Fitting a nanobody to an acidic, partly hydrophobic site

The chemical problem at this site was that glutamates lay right beside leucine, proline and tyrosine side chains. A binder had to cover the greasy groups without stranding the neighbouring carboxylates away from water or a polar partner. The target was an Immunity protein 40 domain-containing protein from Chlamydiota, possibly just one domain of it.

Target sequence: MLKQKIKEKIIQKAISLEKYGINDLAWSKEDAKSLINAIMKDEIGILGGDVYKLTLNRLEPLCDNWSCEPIGTGSEEEYYSKSKSESLKYIENYPIQSGEEILFSITFTEKIG

Starting nanobody: DVQLVESGGGLVQPGGSLRLSCAASGRTFSNRAMGWFRQAPGKEREFVVAILSDGSTIDAVSLEGRFTISRDNAKNTVYLQINSLRPEDTAVYYCASSLVQISRYLRNPVFYFYWGQGTLVTVSS

In silico complex, binder last:
Amino acid sequence: MLKQKIKEKIIQKAISLEKYGINDLAWSKEDAKSLINAIMKDEIGILGGDVYKLTLNRLEPLCDNWSCEPIGTGSEEEYYSKSKSESLKYIENYPIQSGEEILFSITFTEKIG
Amino acid sequence: DVQLVESGGGLVQPGGSLRLSCAASGRTFSNRAMGWFRQAPGKEREFVVAILSDGSTIDAVSLEGRFTISRDNAKNTVYLQINSLRPEDTAVYYCASSLVQISRYLRNPVFYFYWGQGTLVTVSS
């Protein structure tokens, strides 16, 4: 109950990319990390994500992305855990220059929210 | 102990129809996408159809709508209806399940975690 309300609040912090012509949601670095941590024990995995740069109301898709393939992970449970930890590592280590606004879209194994 | 067990395969004449079943046990699969793949002798396993948990379906365009997937969540069972059978449909048919509910991923067998042992369909005059 309380954990569900926390997850809903973090999902609501998403920035809709619809006004830029992309049918997707994206999060700041810190909000993306908070979301992934909030679902760490849930039966949901992360297939990957894309990185965007936002400047003066323009959204620039970058060539940077990551993926977490299920093959070779052993089990669904191992995949849930490994895909989330790998995604946190990618986001944490992503270089952000001073003044840049970087957004991460995340593809989950199912819709969240 | 998750198991997927296919049944209903056999020998059928060209132009005939066949219904395959995939009985799942060990957990409920109503919240999983389910798919059918097939493998002809000497060929790679290929995608046939899939059904998502919301009932929406995806098929291989090359099969021209002759293959229809359905599910009965109360029986934890998935079906494949095959119509207008052709000799090139001869293959071992596999049922599989995926935790992914995103259509574009379900054509690729790497996103399926559980697989049945298969049921042979032979189409011969």

Every structure and outcome here came from a computational prediction, and none from an assay. Residues are numbered sequentially along each chain, not by an antibody scheme.

At the start, the nanobody's CDR1 loop formed salt bridges, from Arg27 to target Glu76 and Glu77 and from Arg32 to Glu76. Its CDR3 loop lay across the target's strand residues Leu47 and Thr107, the loop around Pro70, and the helix bearing Glu76, Tyr79 and Tyr80. Binder Gln101 made a backbone-to-backbone hydrogen bond with target Thr109. Each mutant was built on the current lead, the best design so far, and compared with it. Below, changed residues always belong to the nanobody and their contact partners to the target.

1. The first mutant had tyrosine in place of Arg32, alanine in place of Ile102 and aspartate in place of Phe113, and it badly underperformed in silico. The model could not place it reliably. Arg32 had paired with Glu76, Ile102 had grazed Leu47, Phe108 and Thr109, and Phe113 had covered Pro70, Ser75, Glu76 and Tyr79. Trading a positive charge and an aromatic ring for an acid near Glu76 was plausibly costly, though no change was isolated.

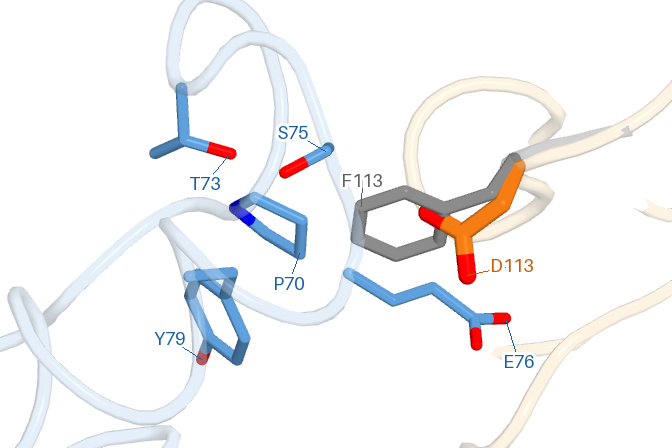
Aspartate in place of Phe113, laid onto the earlier pose near Pro70, Glu76 and Tyr79, with the old side chain gray, the new one orange and target residues blue. Each close-up shows one of several predicted models, with close polar atoms joined by dashes; only those that persist from model to model count as bonds in the text.

2. Phenylalanine in place of Tyr105, in CDR3, was predicted to be harmless, with no real gain. The ring still rested on Leu47 and also reached Thr107, while binder Ile102 met target Glu110. The hydroxyl apparently mattered little, and the starting design remained the current lead.

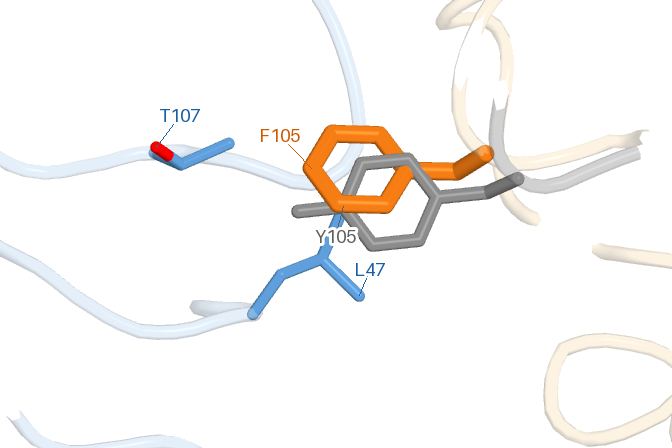
Phenylalanine in place of Tyr105, beside target Leu47 and Thr107.

3. With isoleucine in place of Leu99, also in CDR3, the mutant outperformed the current lead in silico by a wide margin and replaced it. Leucine had touched Glu76, Tyr79, Tyr80 and Thr109. Isoleucine kept all but Tyr79, and binder Ile102 settled against Leu47. The contacts hardly explained so large a gain; branching nearer the backbone may have improved the fit or steadied the loop.

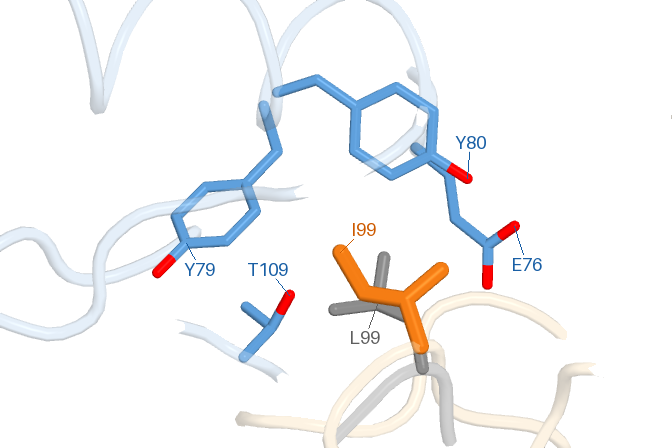
Isoleucine in place of Leu99, among target Glu76, Tyr79, Tyr80 and Thr109.

4. Glutamate in place of Arg32, tyrosine in place of Ser97 and aspartate in place of Phe113 were together predicted to be very harmful. No dependable binding arrangement emerged. Both new acids occupied positions that had faced Glu76, so repulsion was a likely cause. Ser97 had made no lasting contact, but a bulky ring there could also have disturbed CDR3.

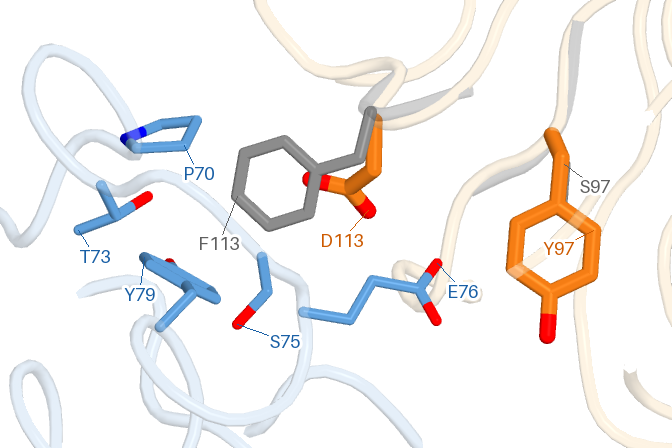
Aspartate in place of Phe113 and tyrosine in place of Ser97, laid onto the earlier pose near target Pro70, Glu76 and Tyr79.

5. Next came proline in place of Ile99, tyrosine in place of Phe113 and aspartate in place of Tyr114, a set that underperformed in silico. Proline kept Glu76 but gave up Tyr80 and Thr109, and Tyr113 exchanged Pro70 for Ile71. Asp114 put a negative charge close to Glu76, where a ring had rested. Any of these might have contributed.

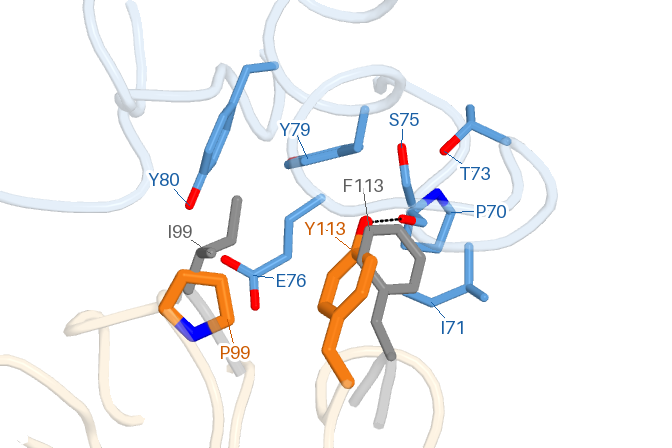
Tyrosine in place of Phe113 and proline in place of Ile99, with target Pro70, Ile71, Glu76, Tyr79 and Tyr80.

6. On its own, tyrosine in place of Phe113 was predicted to be harmful. The new residue hydrogen-bonded to the backbone of Ser75 and met Ile71 and Gly72, but left Pro70 and Tyr79. Binder Tyr105 gained Thr107, while Phe111 lost Pro70 and Ile102 lost Leu47. The hydrogen bond seemingly did not repay the lost hydrophobic packing.

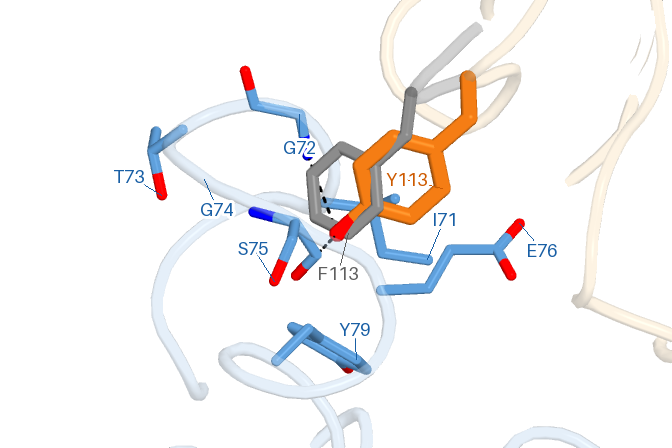
Tyrosine in place of Phe113, beside target Ile71, Gly72, Ser75, Glu76 and Tyr79.

7. Serine in place of Tyr114, at the end of CDR3, was predicted to be helpful and was carried forward. Tyrosine had leaned on Glu76, whereas serine made no persistent contact, and binder Ile102 slipped off Leu47. Added contact therefore could not explain the gain. Perhaps a smaller neighbour left Glu76 more room for water and its arginine partners.

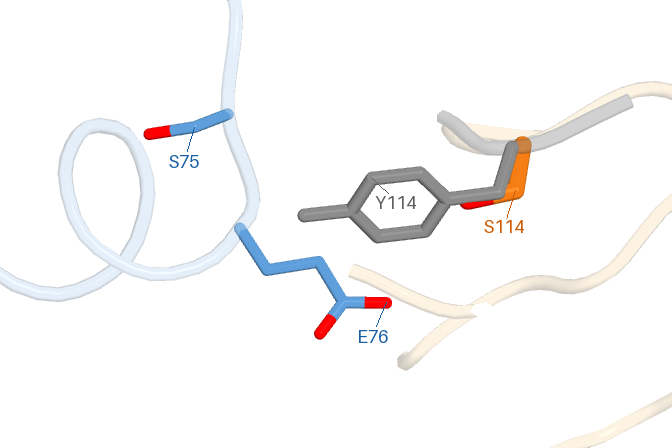
Serine in place of Tyr114, near target Ser75 and Glu76.

8. A mutant combining valine in place of Ile99, leucine in place of Ile102 and leucine in place of Tyr105 underperformed severely in silico. In the current lead, Ile99 touched Glu76, Tyr79, Tyr80 and Thr109; the shorter valine missed Thr109. Leu105 only brushed Leu47, where tyrosine had covered it and Thr107, and position 102 stayed loosely engaged. Thinner packing may have outweighed a new hydrogen bond from binder Asn31 to Glu43.

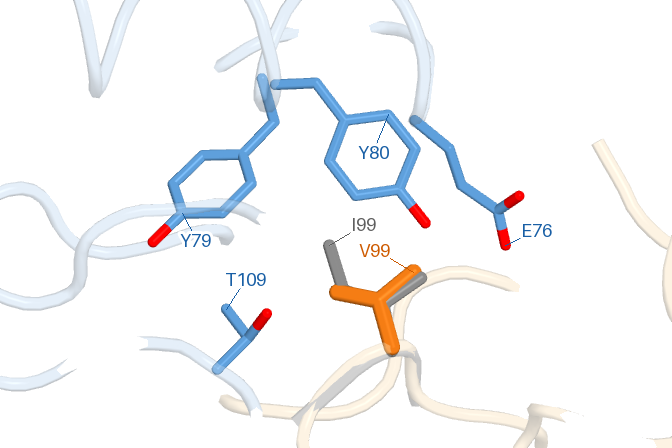
Valine in place of Ile99, among target Glu76, Tyr79, Tyr80 and Thr109.

9. Phenylalanine in place of Arg27, leucine in place of Arg32 and arginine in place of Tyr105 were jointly predicted to be strongly harmful. The complex had no trustworthy geometry. Arg27 had by then been pairing with Glu43 and Glu77, and Arg32 with Glu76. The mutant removed both charges and put one where a ring had covered Leu47 and Thr107, probably a mismatch in both regions.

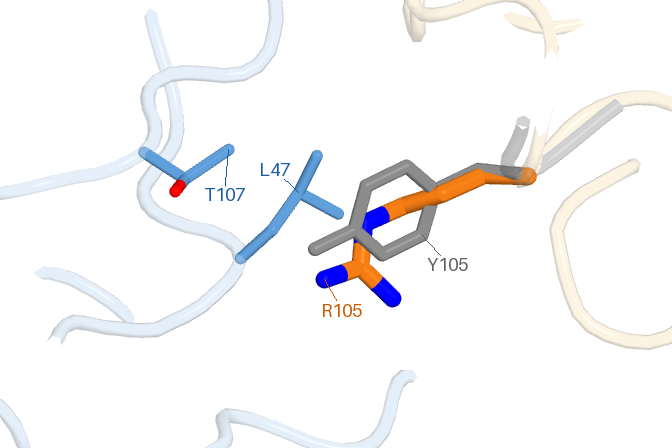
Arginine in place of Tyr105, laid onto the earlier pose beside target Leu47 and Thr107.

10. With glutamine in place of Val100 as its only change, the next mutant greatly underperformed in silico. Valine, in CDR3, had sat against Leu47, and with glutamine the model found no convincing way to dock the nanobody. A longer, polar side chain presumably suited this close hydrophobic contact poorly.

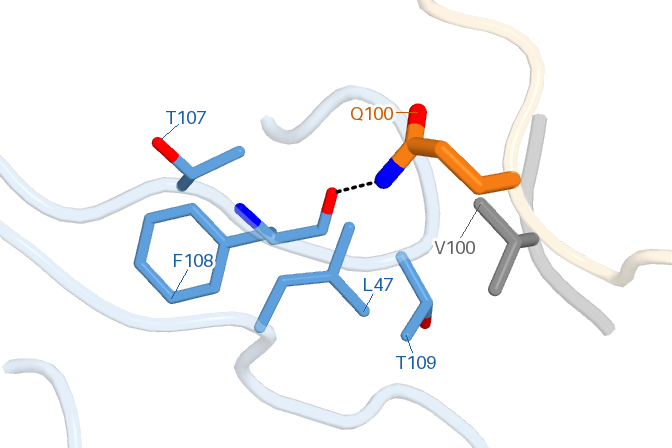
Glutamine in place of Val100, with target Leu47, Thr107, Phe108 and Thr109.

11. Leucine in place of Ile102, isoleucine in place of Val110 and tryptophan in place of Phe111, all in CDR3, outperformed the current lead in silico, and all were kept. Position 102 went from a glancing touch to packing against Leu47, and position 110 moved from Ile71 to Pro70. Trp111 retained Leu47 and Pro70 and added Glu69 and Tyr79. Fuller coverage of this patch was the likely benefit, though the credit could not be divided.

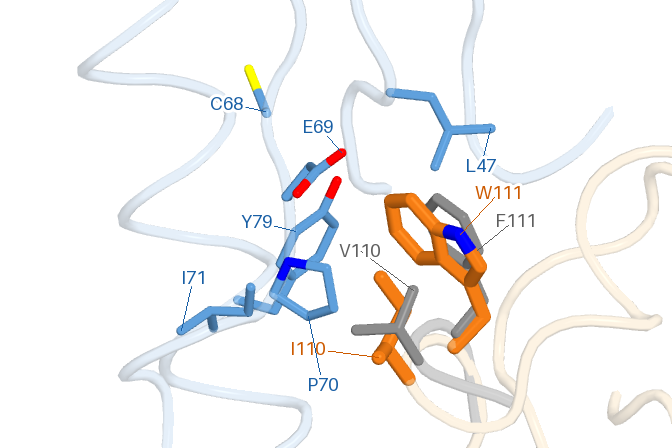
Tryptophan in place of Phe111 and isoleucine in place of Val110, near target Leu47, Glu69, Pro70, Ile71 and Tyr79.

12. Isoleucine in place of Val100 was predicted to be harmful. It held Leu47 and added Thr109, and binder Asp1 reached Ser75. However, binder Leu102 lost Leu47 and Phe113 lost Ser75. Even one extra carbon may have nudged the loop out of position, which, with the glutamine result, suggested a tight space.

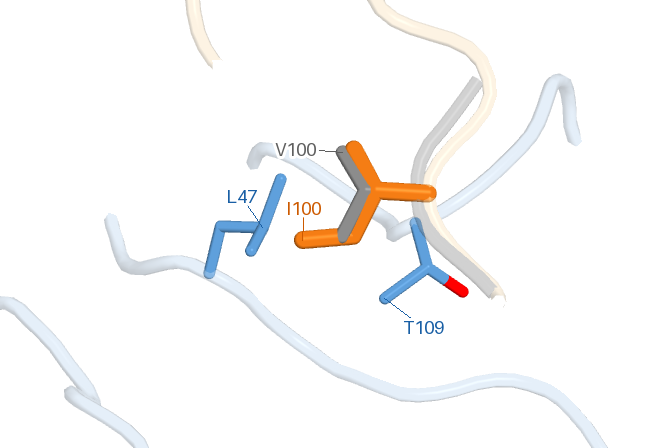
Isoleucine in place of Val100, beside target Leu47 and Thr109.

13. Tyrosine in place of Arg32, leucine in place of Ile99 and phenylalanine in place of Trp111 made a mutant that underperformed heavily in silico. Its placement on the target was uncertain. It gave up the Arg32 salt bridge to Glu76, reversed the favourable change at 99, and shrank the ring spanning Leu47, Glu69, Pro70 and Tyr79. Those losses may have compounded.

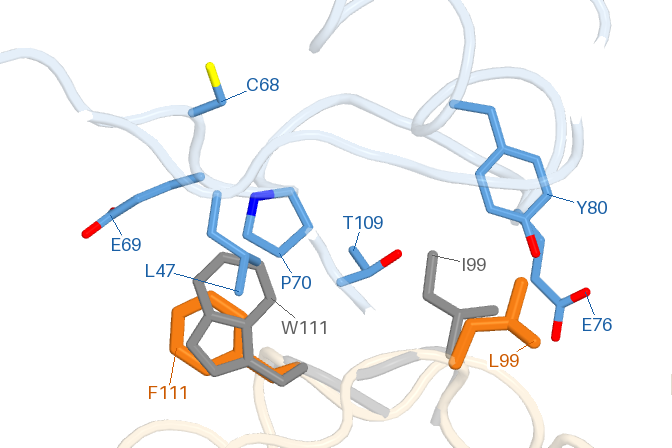
Phenylalanine in place of Trp111 and leucine in place of Ile99, laid onto the earlier pose near target Leu47, Pro70, Glu76 and Tyr80.

14. Glycine in place of Ser97, proline in place of Ile99 and proline in place of Leu102 were together predicted to be harmless, leaving the current lead in place. Position 97 lost a faint touch on Glu76, and Pro99 kept Glu76 while releasing Tyr79, Tyr80 and Thr109. Pro102 still met Leu47, and binder Ile110 gained Glu69. The contacts did not explain the tolerance, though the prolines may have compensated by stiffening the loop.

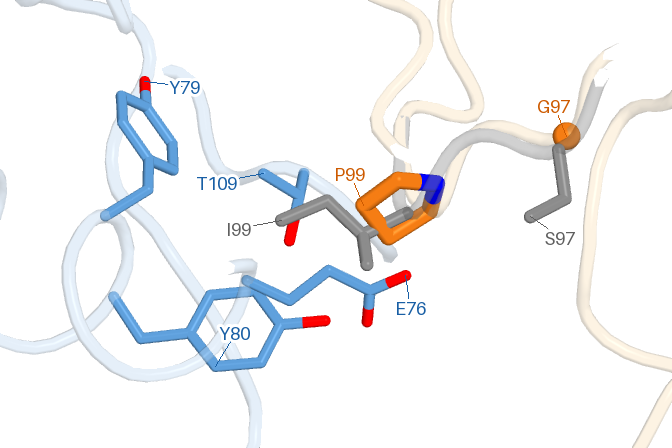
Proline in place of Ile99 and glycine in place of Ser97, with target Glu76, Tyr79, Tyr80 and Thr109.

15. A mutant with tryptophan in place of Leu102, histidine in place of Arg104 and threonine in place of Ser114 outperformed the current lead in silico and succeeded it. Where leucine had met only Leu47, tryptophan also reached target Thr107 and Lys111 and hydrogen-bonded to the backbone of Phe108. Position 104 lost a faint touch on Thr107, position 114 still skimmed Glu76, and binder Arg27 gained a salt bridge to Glu76. The indole, offering both a broad face and a hydrogen-bond donor, was a plausible contributor but was not tested alone.

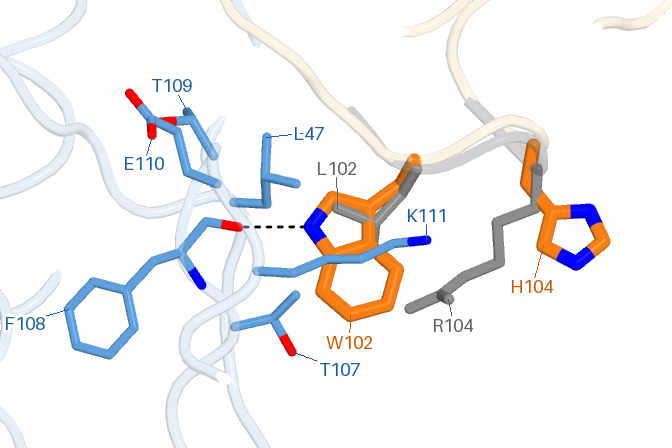
Tryptophan in place of Leu102 and histidine in place of Arg104, near target Leu47, Thr107, Phe108 and Lys111.

16. The prediction for glutamate in place of Ile99 was sharply harmful. Isoleucine had packed against Glu76, Tyr80 and Thr109. Glutamate kept Tyr80 but brought its charge close to target Glu76 and Glu110, and binder Arg27 lost its bridge to Glu76. Repulsion probably dominated, although binder Val100 and Trp102 both picked up Thr109.

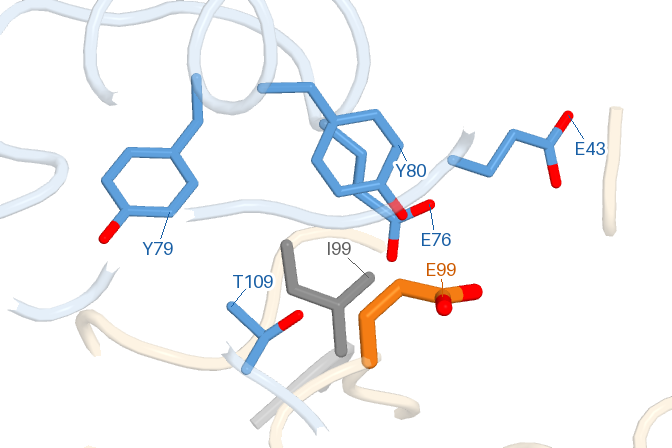
Glutamate in place of Ile99, among target Glu43, Glu76, Tyr80 and Thr109.

17. Tyrosine in place of Ile99 underperformed in silico by a large margin. The ring met Glu76 and Tyr80 but not Thr109. Proline had lost that contact too in a harmless mutant, so the ring's bulk or shape seemed the likelier problem.

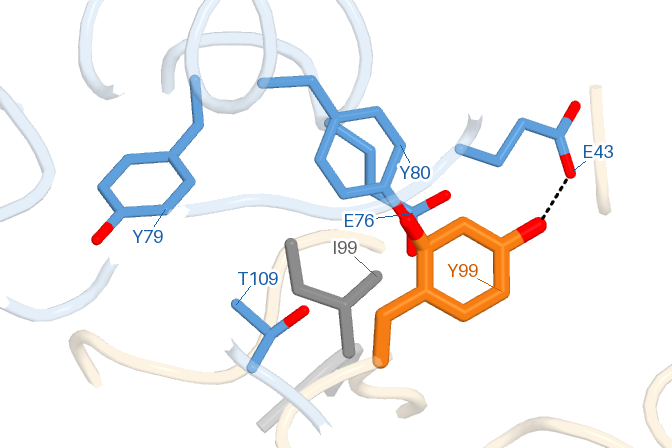
Tyrosine in place of Ile99, among target Glu76, Tyr79, Tyr80 and Thr109.

18. Tryptophan in place of Arg32, valine in place of Tyr105 and tryptophan in place of Phe113 were collectively predicted to be harmful. Trp113 kept phenylalanine's partners and added hydrogen bonds to Thr73, and binder Thr114 made one to Glu76. Yet Trp32 merely rested on Glu76, Arg27 lost its bridge there, and Val105 left Leu47. The new hydrogen bonds apparently could not offset the lost charge pairing and packing.

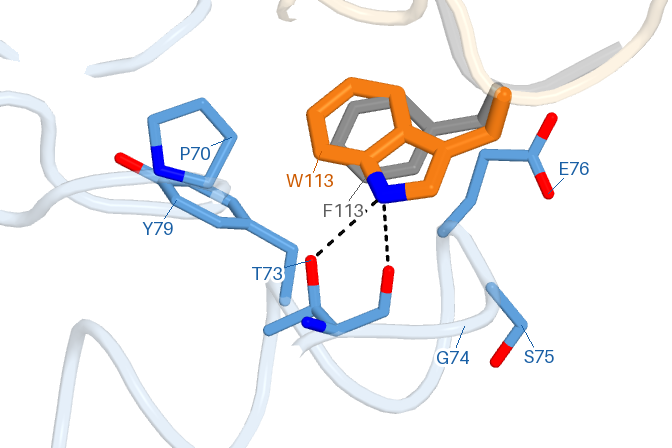
Tryptophan in place of Phe113, beside target Pro70, Thr73, Ser75, Glu76 and Tyr79.

19. Asparagine in place of Asp54, in CDR2, underperformed in silico. Neither residue held a steady contact, and binder Trp102 traded Thr107 for target Glu110. The contacts offered little explanation, though a longer-range attraction to target Lys111 may have been lost.

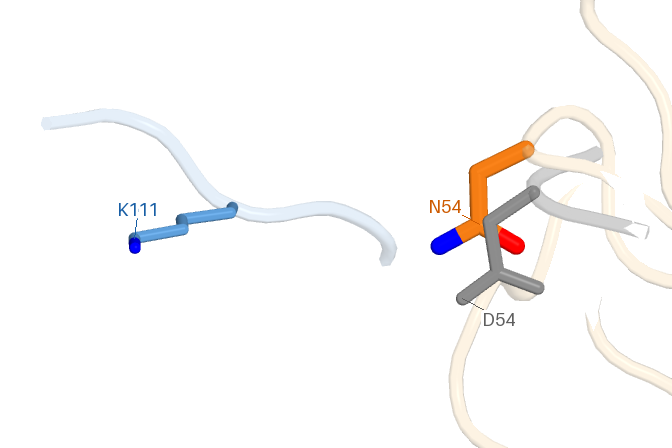
Asparagine in place of Asp54, shown with target Lys111.

The best design overall was mutant 15, predicted to be far better than the start. It carried Ile99, Trp102, His104, Ile110, Trp111 and Thr114, and its interface was modelled with confidence.

Final nanobody: DVQLVESGGGLVQPGGSLRLSCAASGRTFSNRAMGWFRQAPGKEREFVVAILSDGSTIDAVSLEGRFTISRDNAKNTVYLQINSLRPEDTAVYYCASSIVQWSHYLRNPIWYFTWGQGTLVTVSS

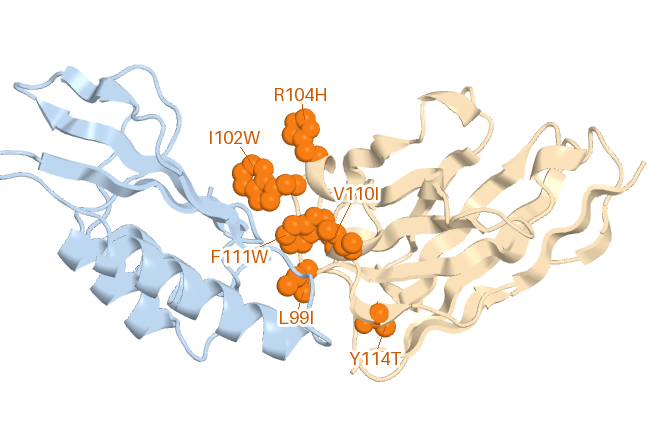
The whole final complex, with the target pale blue, the binder pale orange and side chains that differ from the start as orange spheres.

The predictions favoured a hydrophobic CDR3 flanked by positive charge. Binder Arg27 and Arg32 paired with target Glu76, and every mutant lacking Arg32 fared worse, though always with other changes present. At binder position 99, isoleucine was the preferred partner for Glu76, Tyr80 and Thr109. Position 100 favoured a small hydrophobic valine against Leu47, beside the backbone hydrogen bond from Gln101 to Thr109.

Around target Leu47, Pro70 and Tyr79, the models favoured broad nonpolar coverage: tryptophan at binder positions 102 and 111 and isoleucine at 110, each gained within a group of changes, plus an aromatic ring at 105 and phenylalanine at 113. Position 114 did best with a small, uncharged residue, and Asp54 was worth keeping. The predictions argued against acids facing Glu76, an aromatic ring at 99, longer side chains at 100, and new hydrogen bonds bought at the expense of packing or salt bridges.